Scientist: The target is the universal stress protein UspA from Thermoplasmata: MIQNIMVAVDGSDNNKVAVDYAIDLAKRYGAKLTAVTVFDAAKNEGMNYQKELVQETNDKNLAYAVAKASEMGYPLSTVQSFGNPAHCLLEISKDYDLIVCGNLGRSGFARLMLGSVSEKLVRFAHCPVYVARVKTD

The starting minibinder is: RRRRARYSFIQENDEYGGDDDGLGRPVRVQVVLTFTDDDDNSEFITIELEITEADFLDLLEVFAERFRALQ

Predicted complex (target, then binder):
Amino acid sequence: MIQNIMVAVDGSDNNKVAVDYAIDLAKRYGAKLTAVTVFDAAKNEGMNYQKELVQETNDKNLAYAVAKASEMGYPLSTVQSFGNPAHCLLEISKDYDLIVCGNLGRSGFARLMLGSVSEKLVRFAHCPVYVARVKTD
Amino acid sequence: RRRRARYSFIQENDEYGGDDDGLGRPVRVQVVLTFTDDDDNSEFITIELEITEADFLDLLEVFAERFRALQ
Repeated sequence: MIQNIMVAVDGSDNNKVAVDYAIDLAKRYGAKLTAVTVFDAAKNEGMNYQKELVQETNDKNLAYAVAKASEMGYPLSTVQSFGNPAHCLLEISKDYDLIVCGNLGRSGFARLMLGSVSEKLVRFAHCPVYVARVKTD
Repeated sequence: RRRRARYSFIQENDEYGGDDDGLGRPVRVQVVLTFTDDDDNSEFITIELEITEADFLDLLEVFAERFRALQ
């Protein structure tokens, strides 16, 4: 029974497709939906956490999901985490029934052609991972 | 040495802009079975399905339930 869905967001155009589909899935299951973003600590190595930069980045990454959920009238929770994106998402995956994430495919099915974070989720997450991507005509 | 099985789904979605509103529309989805060992070596078996949206939603729920049973 799918009752708790995470959508991983990083502010990219790939995330918009994933967010749209995650909201549709949540509506169909009547599931709780949570948008999760991870501030990449490696980009700030040696800094003592400029809290304003972290918050601004997280707000930016979450903006589409918050706006789209509000537009569609669907409740959305948000989670902000700090550290290695793949590691954080893998730990968080223990609390969810499904992860939705975005990706752009460039090659055949056998290779999957996933981004580094999505690939680790597919390989190591503690719940099923659903990769939503835009089909080209 | 342990191998852990995971289930993943990759769906190609058409762009929005039409009057798509039925659960009976065909969906093309790849079901990816992932087997990963302790050395982080992964093997993938990919099954391509063309099924209705309603059947896909049922399938997704079945796999989520089996995933929990395998943990």

Colleague: Every structure and binding outcome here is computed rather than measured.

Scientist: The first design makes the binder mutations E12→D and L60→E. E12 forms a salt bridge with target R133, and the helix residue L60 rests against target L98.

Colleague: The pair is predicted to impair binding, so the start remains the working design. No reliable pose emerges, but placing a charge against a hydrophobic leucine is a plausible cost.

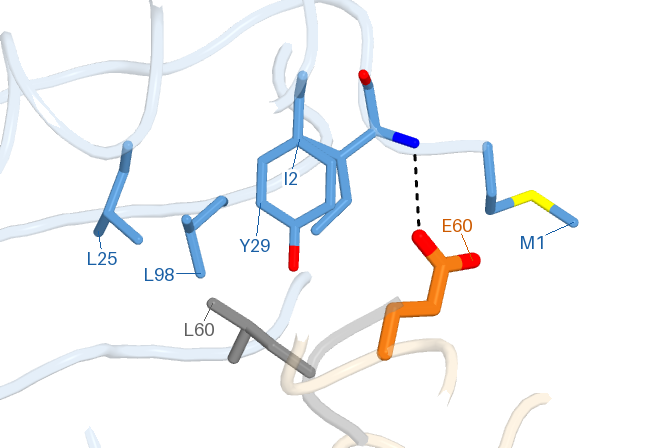
L60→E near target Y29 and L98, with the old side chain gray, the new one orange and target residues blue. The close-ups each come from a single predicted structure, whose polar contacts are dashed; the text counts only contacts that most of the models share.

Scientist: What about Q11→V in the first strand? Q11 touches and hydrogen-bonds to target Y21 and Y130, and its backbone pairs with target V131.

Colleague: Predicted binding improves, and this becomes the working design. Valine gives up the side-chain hydrogen bonds but still touches Y130, and backbone pairing extends to target R133. Its preference for strands probably steadies that pairing.

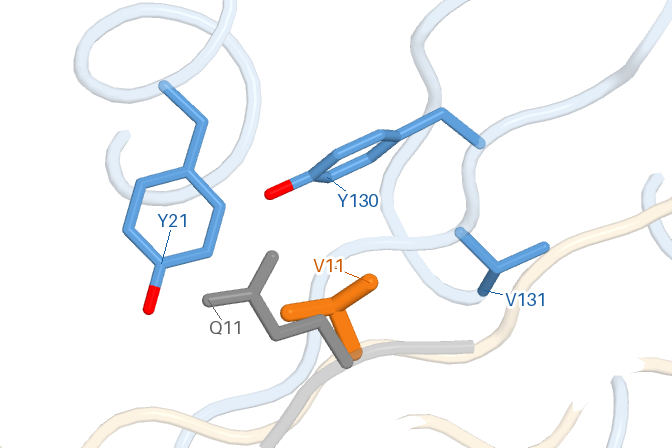
Q11→V beside target Y21, Y130 and V131.

Scientist: Next come R6→Y, F44→H, F63→W and R68→Y. On the target, R6 bonds to the backbone from R123 to A125, F44 contacts R123, F63 grazes P128, and R68 bonds to M1 and D97.

Colleague: These are predicted to impair binding severely and are dropped. Without a dependable pose, no single mutation can be blamed.

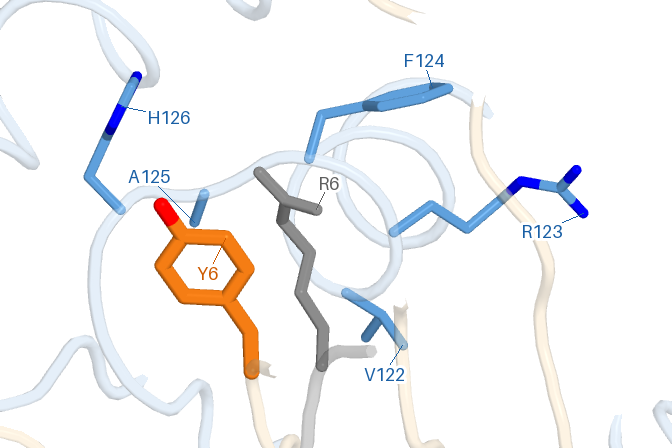
R6→Y near target R123, F124 and A125.

Scientist: And R6→E with R28→Q? Besides its hydrogen bonds, binder R6 leans on target F124, while binder R28 sits near the like charge of target K135.

Colleague: The prediction is impaired binding, so neither stays. The pose is uncertain, but glutamate cannot donate hydrogen bonds to backbone carbonyls, which may outweigh any relief of repulsion.

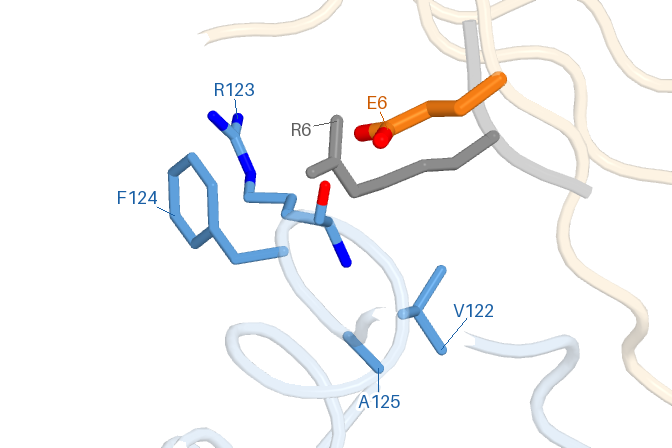
R6→E alongside target V122 through A125.

Scientist: How do G18→P, T46→V, E48→D and L60→I fare? G18 and E48 lack steady contacts, T46 brushes target L112, and L60 touches target Y29 and L98.

Colleague: They are predicted to improve binding, and all four join the working design. I60 lies against target L98 and Y130, while the other three make no new contacts. A better hydrophobic fit or a loop stiffened by proline could contribute, but their effects cannot be separated.

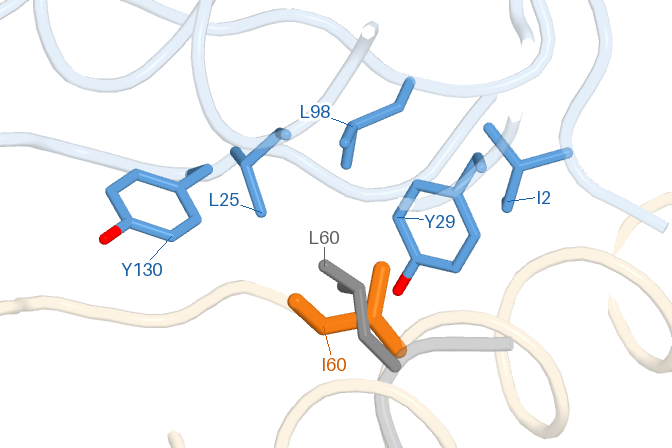
L60→I among target Y29, L98 and Y130.

Scientist: Consider R4→Y, Y7→N, I10→L and E61→R. On the target, R4 grazes F124, Y7 pairs with the V129 backbone, I10 contacts V131 and R133, and E61 meets M1 and I2.

Colleague: This set is predicted to impair binding and is discarded. L10 adds target L112, but Y4 has no steady contact, N7 loses the pairing, and R61 loses M1. The loosened strand and helix contacts may be responsible.

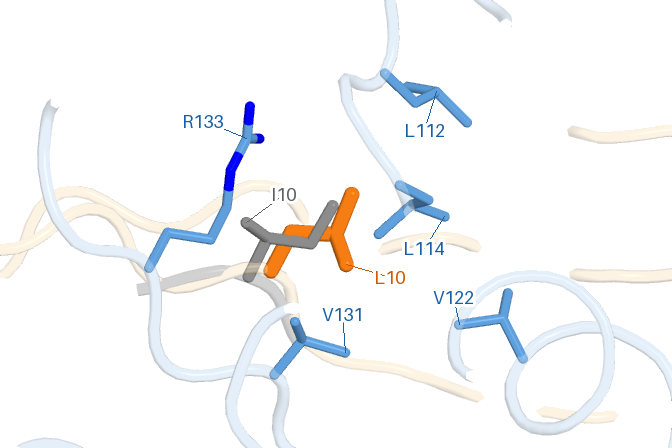
I10→L near target L112, V131 and R133.

Scientist: What does R6→N do alone? R6 now hydrogen-bonds to the backbone of target A125.

Colleague: Predicted binding is about the same, so R6 stays. Asparagine bonds to the target backbone at A125 and C127, suggesting that hydrogen-bond donation matters more here than positive charge.

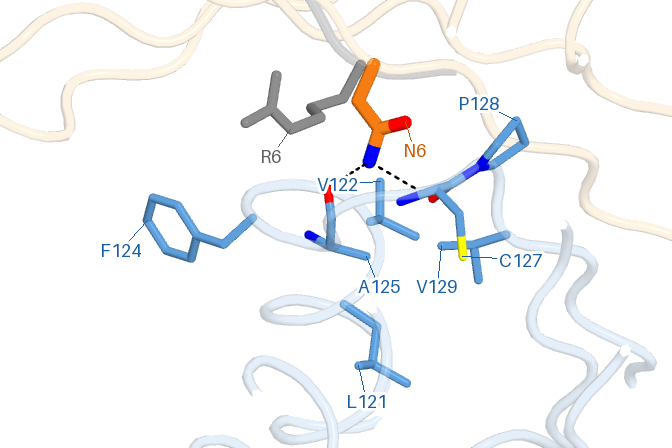
R6→N beside target A125 and C127.

Scientist: And S8→N? This first-strand serine nestles against target V122 and V129.

Colleague: It is predicted to impair binding, and serine is retained. Asparagine adds hydrogen bonds to both valines' backbones, but binder Y7 loses its pairing with V129. The larger side chain may disturb the neighboring strand contact.

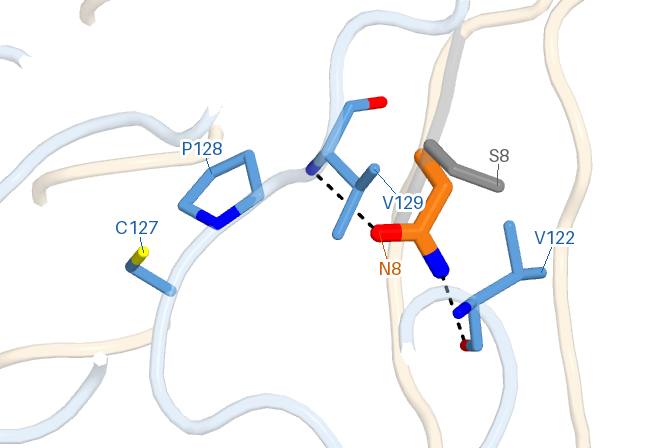
S8→N beside target V122 and V129.

Scientist: Take D14→E, F44→W, F63→S and F67→Y. On the target, D14 forms a salt bridge with K135, F44 contacts F109, L112 and R123, F63 skims P128, and F67 covers H126 through P128.

Colleague: Predicted binding barely moves, and the working design stands. E14 loses the bridge, W44 trades F109 for target E119 and V122, S63 settles against P128, and Y67 keeps the same partners. Gains and losses may cancel.

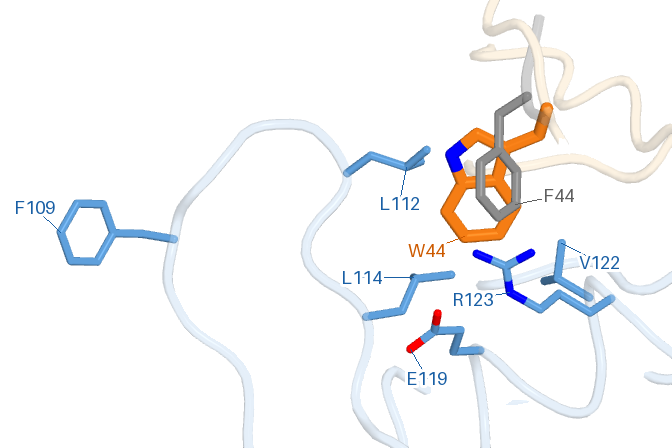
F44→W among target F109, L112, E119, V122 and R123.

Scientist: What about E15→R, at a loop position that only brushes target Y21?

Colleague: The prediction is essentially unchanged, so E15 remains. Arginine finds no steady partner, which probably explains why reversing the charge matters little.

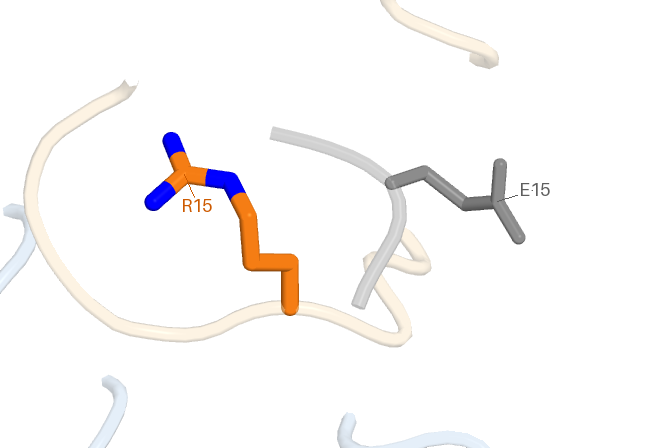
E15→R with the old binder laid onto the new pose and no target residue close enough to draw.

Scientist: Next are I10→V, L57→R, F63→W and A64→N. On the target, I10 touches V131 and R133, L57 lies against R28 and Y29, and A64 contacts P128, which F63 grazes.

Colleague: Predicted binding is greatly impaired, and none is kept. W63 and N64 gain contacts, but V10 loses R133, and R57 loses R28 and a backbone hydrogen bond to Y29. Shrinking one hydrophobic contact and bringing a positive charge near target R28 could both hurt.

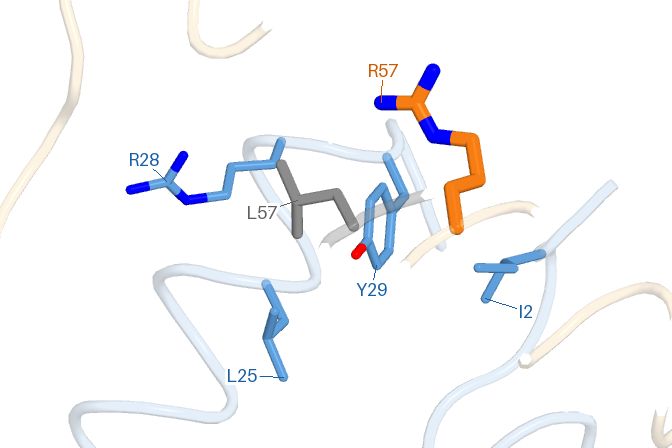
L57→R near target L25, R28 and Y29.

Scientist: And I10→S, E53→S, I60→L and E65→K? On the target, I10 has those same partners, E53 pairs with R28, I60 touches L98 and Y130, and E65 bonds to the M1 backbone.

Colleague: They are predicted to impair binding sharply and are set aside. S10 and K65 hardly reach the target, S53 loses the salt bridge, and L60 shifts to target L25. Losing several anchors together likely explains the size of the drop.

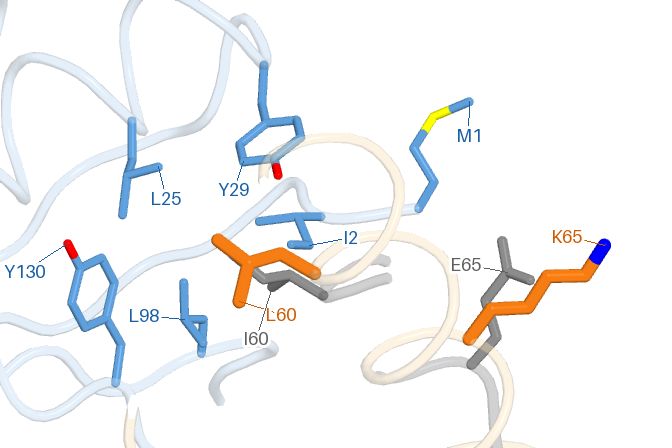
I60→L and E65→K near target M1, L25, L98 and Y130.

Scientist: How about R68→K, near the end of the helix? R68 forms a salt bridge with target D97 and hydrogen-bonds to the backbone of target Y96.

Colleague: Predicted binding holds steady, and the working design keeps arginine. Lysine preserves the bridge but loses the hydrogen bond, suggesting that a positive charge is enough here.

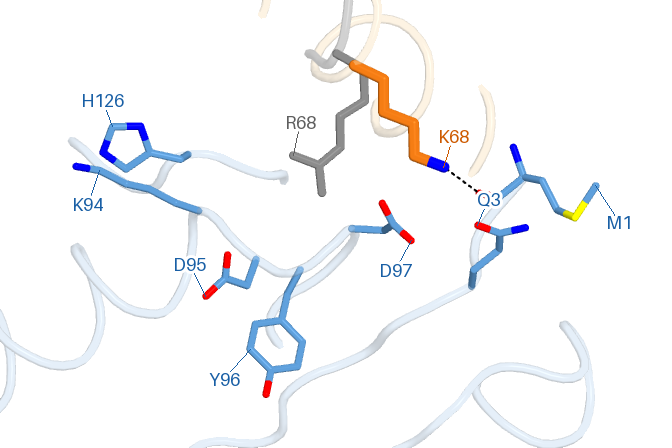
R68→K near target Y96 and D97.

Scientist: What happens with E12→D and N13→V, where the first strand ends? E12 now only skims target R133 and K135. N13 touches target V17 and Y21 and pairs with the R133 backbone.

Colleague: Binding is predicted to improve, and both enter the working design. D12 forms a salt bridge with R133 and contacts K135. V13 keeps the pairing and extends its packing to target A132, R133 and V134, plausibly suiting this largely hydrophobic patch. Either could drive the gain, which also hints that L60→E was the first design's liability.

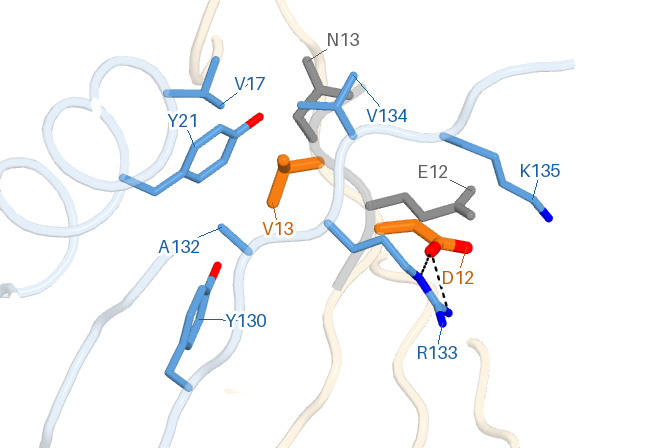
N13→V and E12→D near target V17, Y21, R133, V134 and K135.

Scientist: Then S8→D with G17→E? S8 sits against target V122 and V129, and the backbone of loop residue G17 hydrogen-bonds to target Y21.

Colleague: Together they are predicted to impair binding, so both are dropped. D8 adds a hydrogen bond to the V129 backbone, but binder Y7 loses its pairing there, as with S8→N, and E17 has no steady contact. A larger, charged side chain beside the valines may fit poorly, and the loop may need glycine's flexibility.

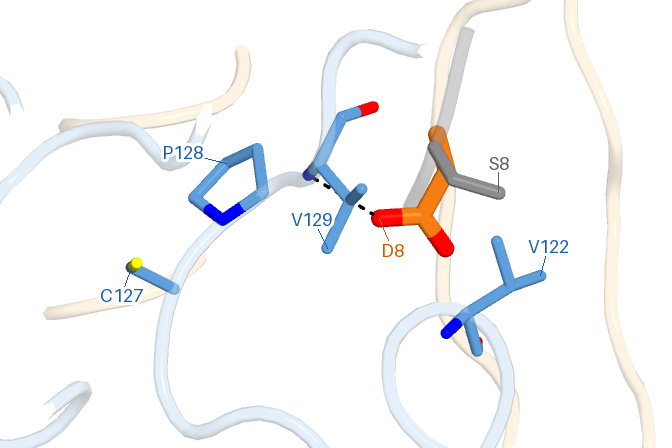
S8→D beside target V122 and V129.

Scientist: What does E61→I do? This helix glutamate rests against target M1 and I2.

Colleague: It impairs predicted binding, and glutamate stays. Isoleucine keeps I2 and reaches target Y29 but loses M1, which arginine at this position also does. An acidic side chain may better suit the target's positively charged amino terminus.

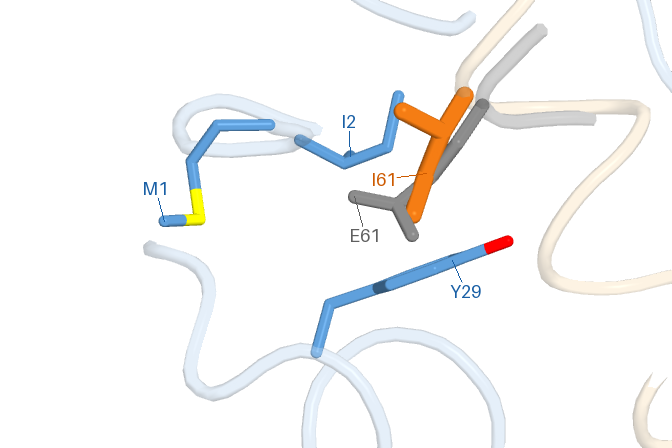
E61→I near target M1, I2 and Y29.

Scientist: And D19→G, at a loop position with no steady target contact?

Colleague: No appreciable change in binding is predicted, so D19 remains. Glycine finds no partner either, and the position probably contributes little to the interface.

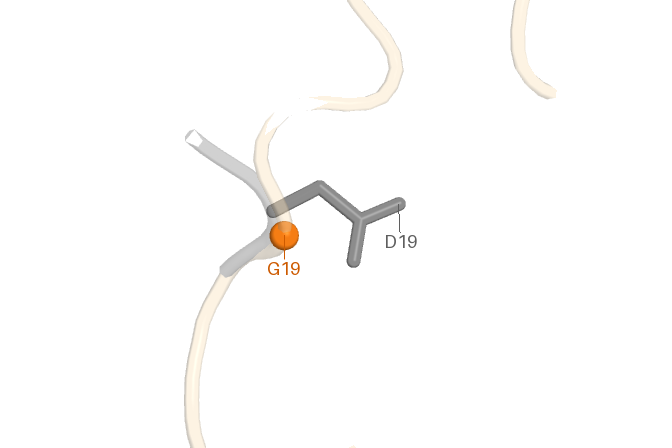
D19→G, with no target residue close enough to draw.

Scientist: Which design comes out best overall?

Colleague: The working design, carrying Q11→V, E12→D, N13→V, G18→P, T46→V, E48→D and L60→I. Together these are predicted to improve binding greatly over the start, with a confidently modelled interface. Its sequence is: RRRRARYSFIVDVDEYGPDDDGLGRPVRVQVVLTFTDDDDNSEFIVIDLEITEADFLDLIEVFAERFRALQ

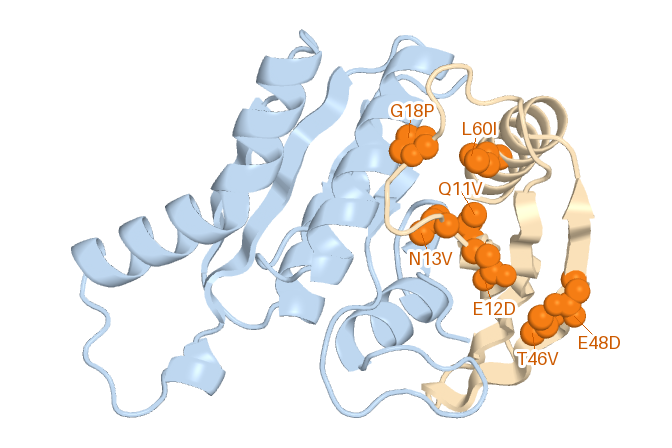
The whole final complex, with the target pale blue, the binder pale orange and side chains that differ from the start as orange spheres.

Scientist: So what does this target want from a binder?

Colleague: The predictions favor a binder strand, running from about position 7 to 13, whose backbone pairs with target V129, V131 and R133. Along it they favor a small serine at 8, isoleucine at 10 against target L112 and L114, and valine at 11 against target Y130. Aspartate at 12, bridging to R133, and valine at 13, covering target V17 and Y21, are supported as a pair. On another strand, an aromatic residue at 44 covers target L112 and R123.

On the binder helix, they favor hydrophobic side chains at 57 and 60 against target Y29, L98 and Y130, and glutamate at 61 beside target M1. Either arginine or lysine at 68 can pair with target D97. The glutamates at 53 and 65 also look worth keeping, though neither is changed alone.

They argue against enlarging binder position 8 or making 61 hydrophobic. Less certainly, because these mutations come in groups, they also discourage an acid at 6, a smaller residue at 10, replacing the glycine at 17, and a charge at 57 or 60.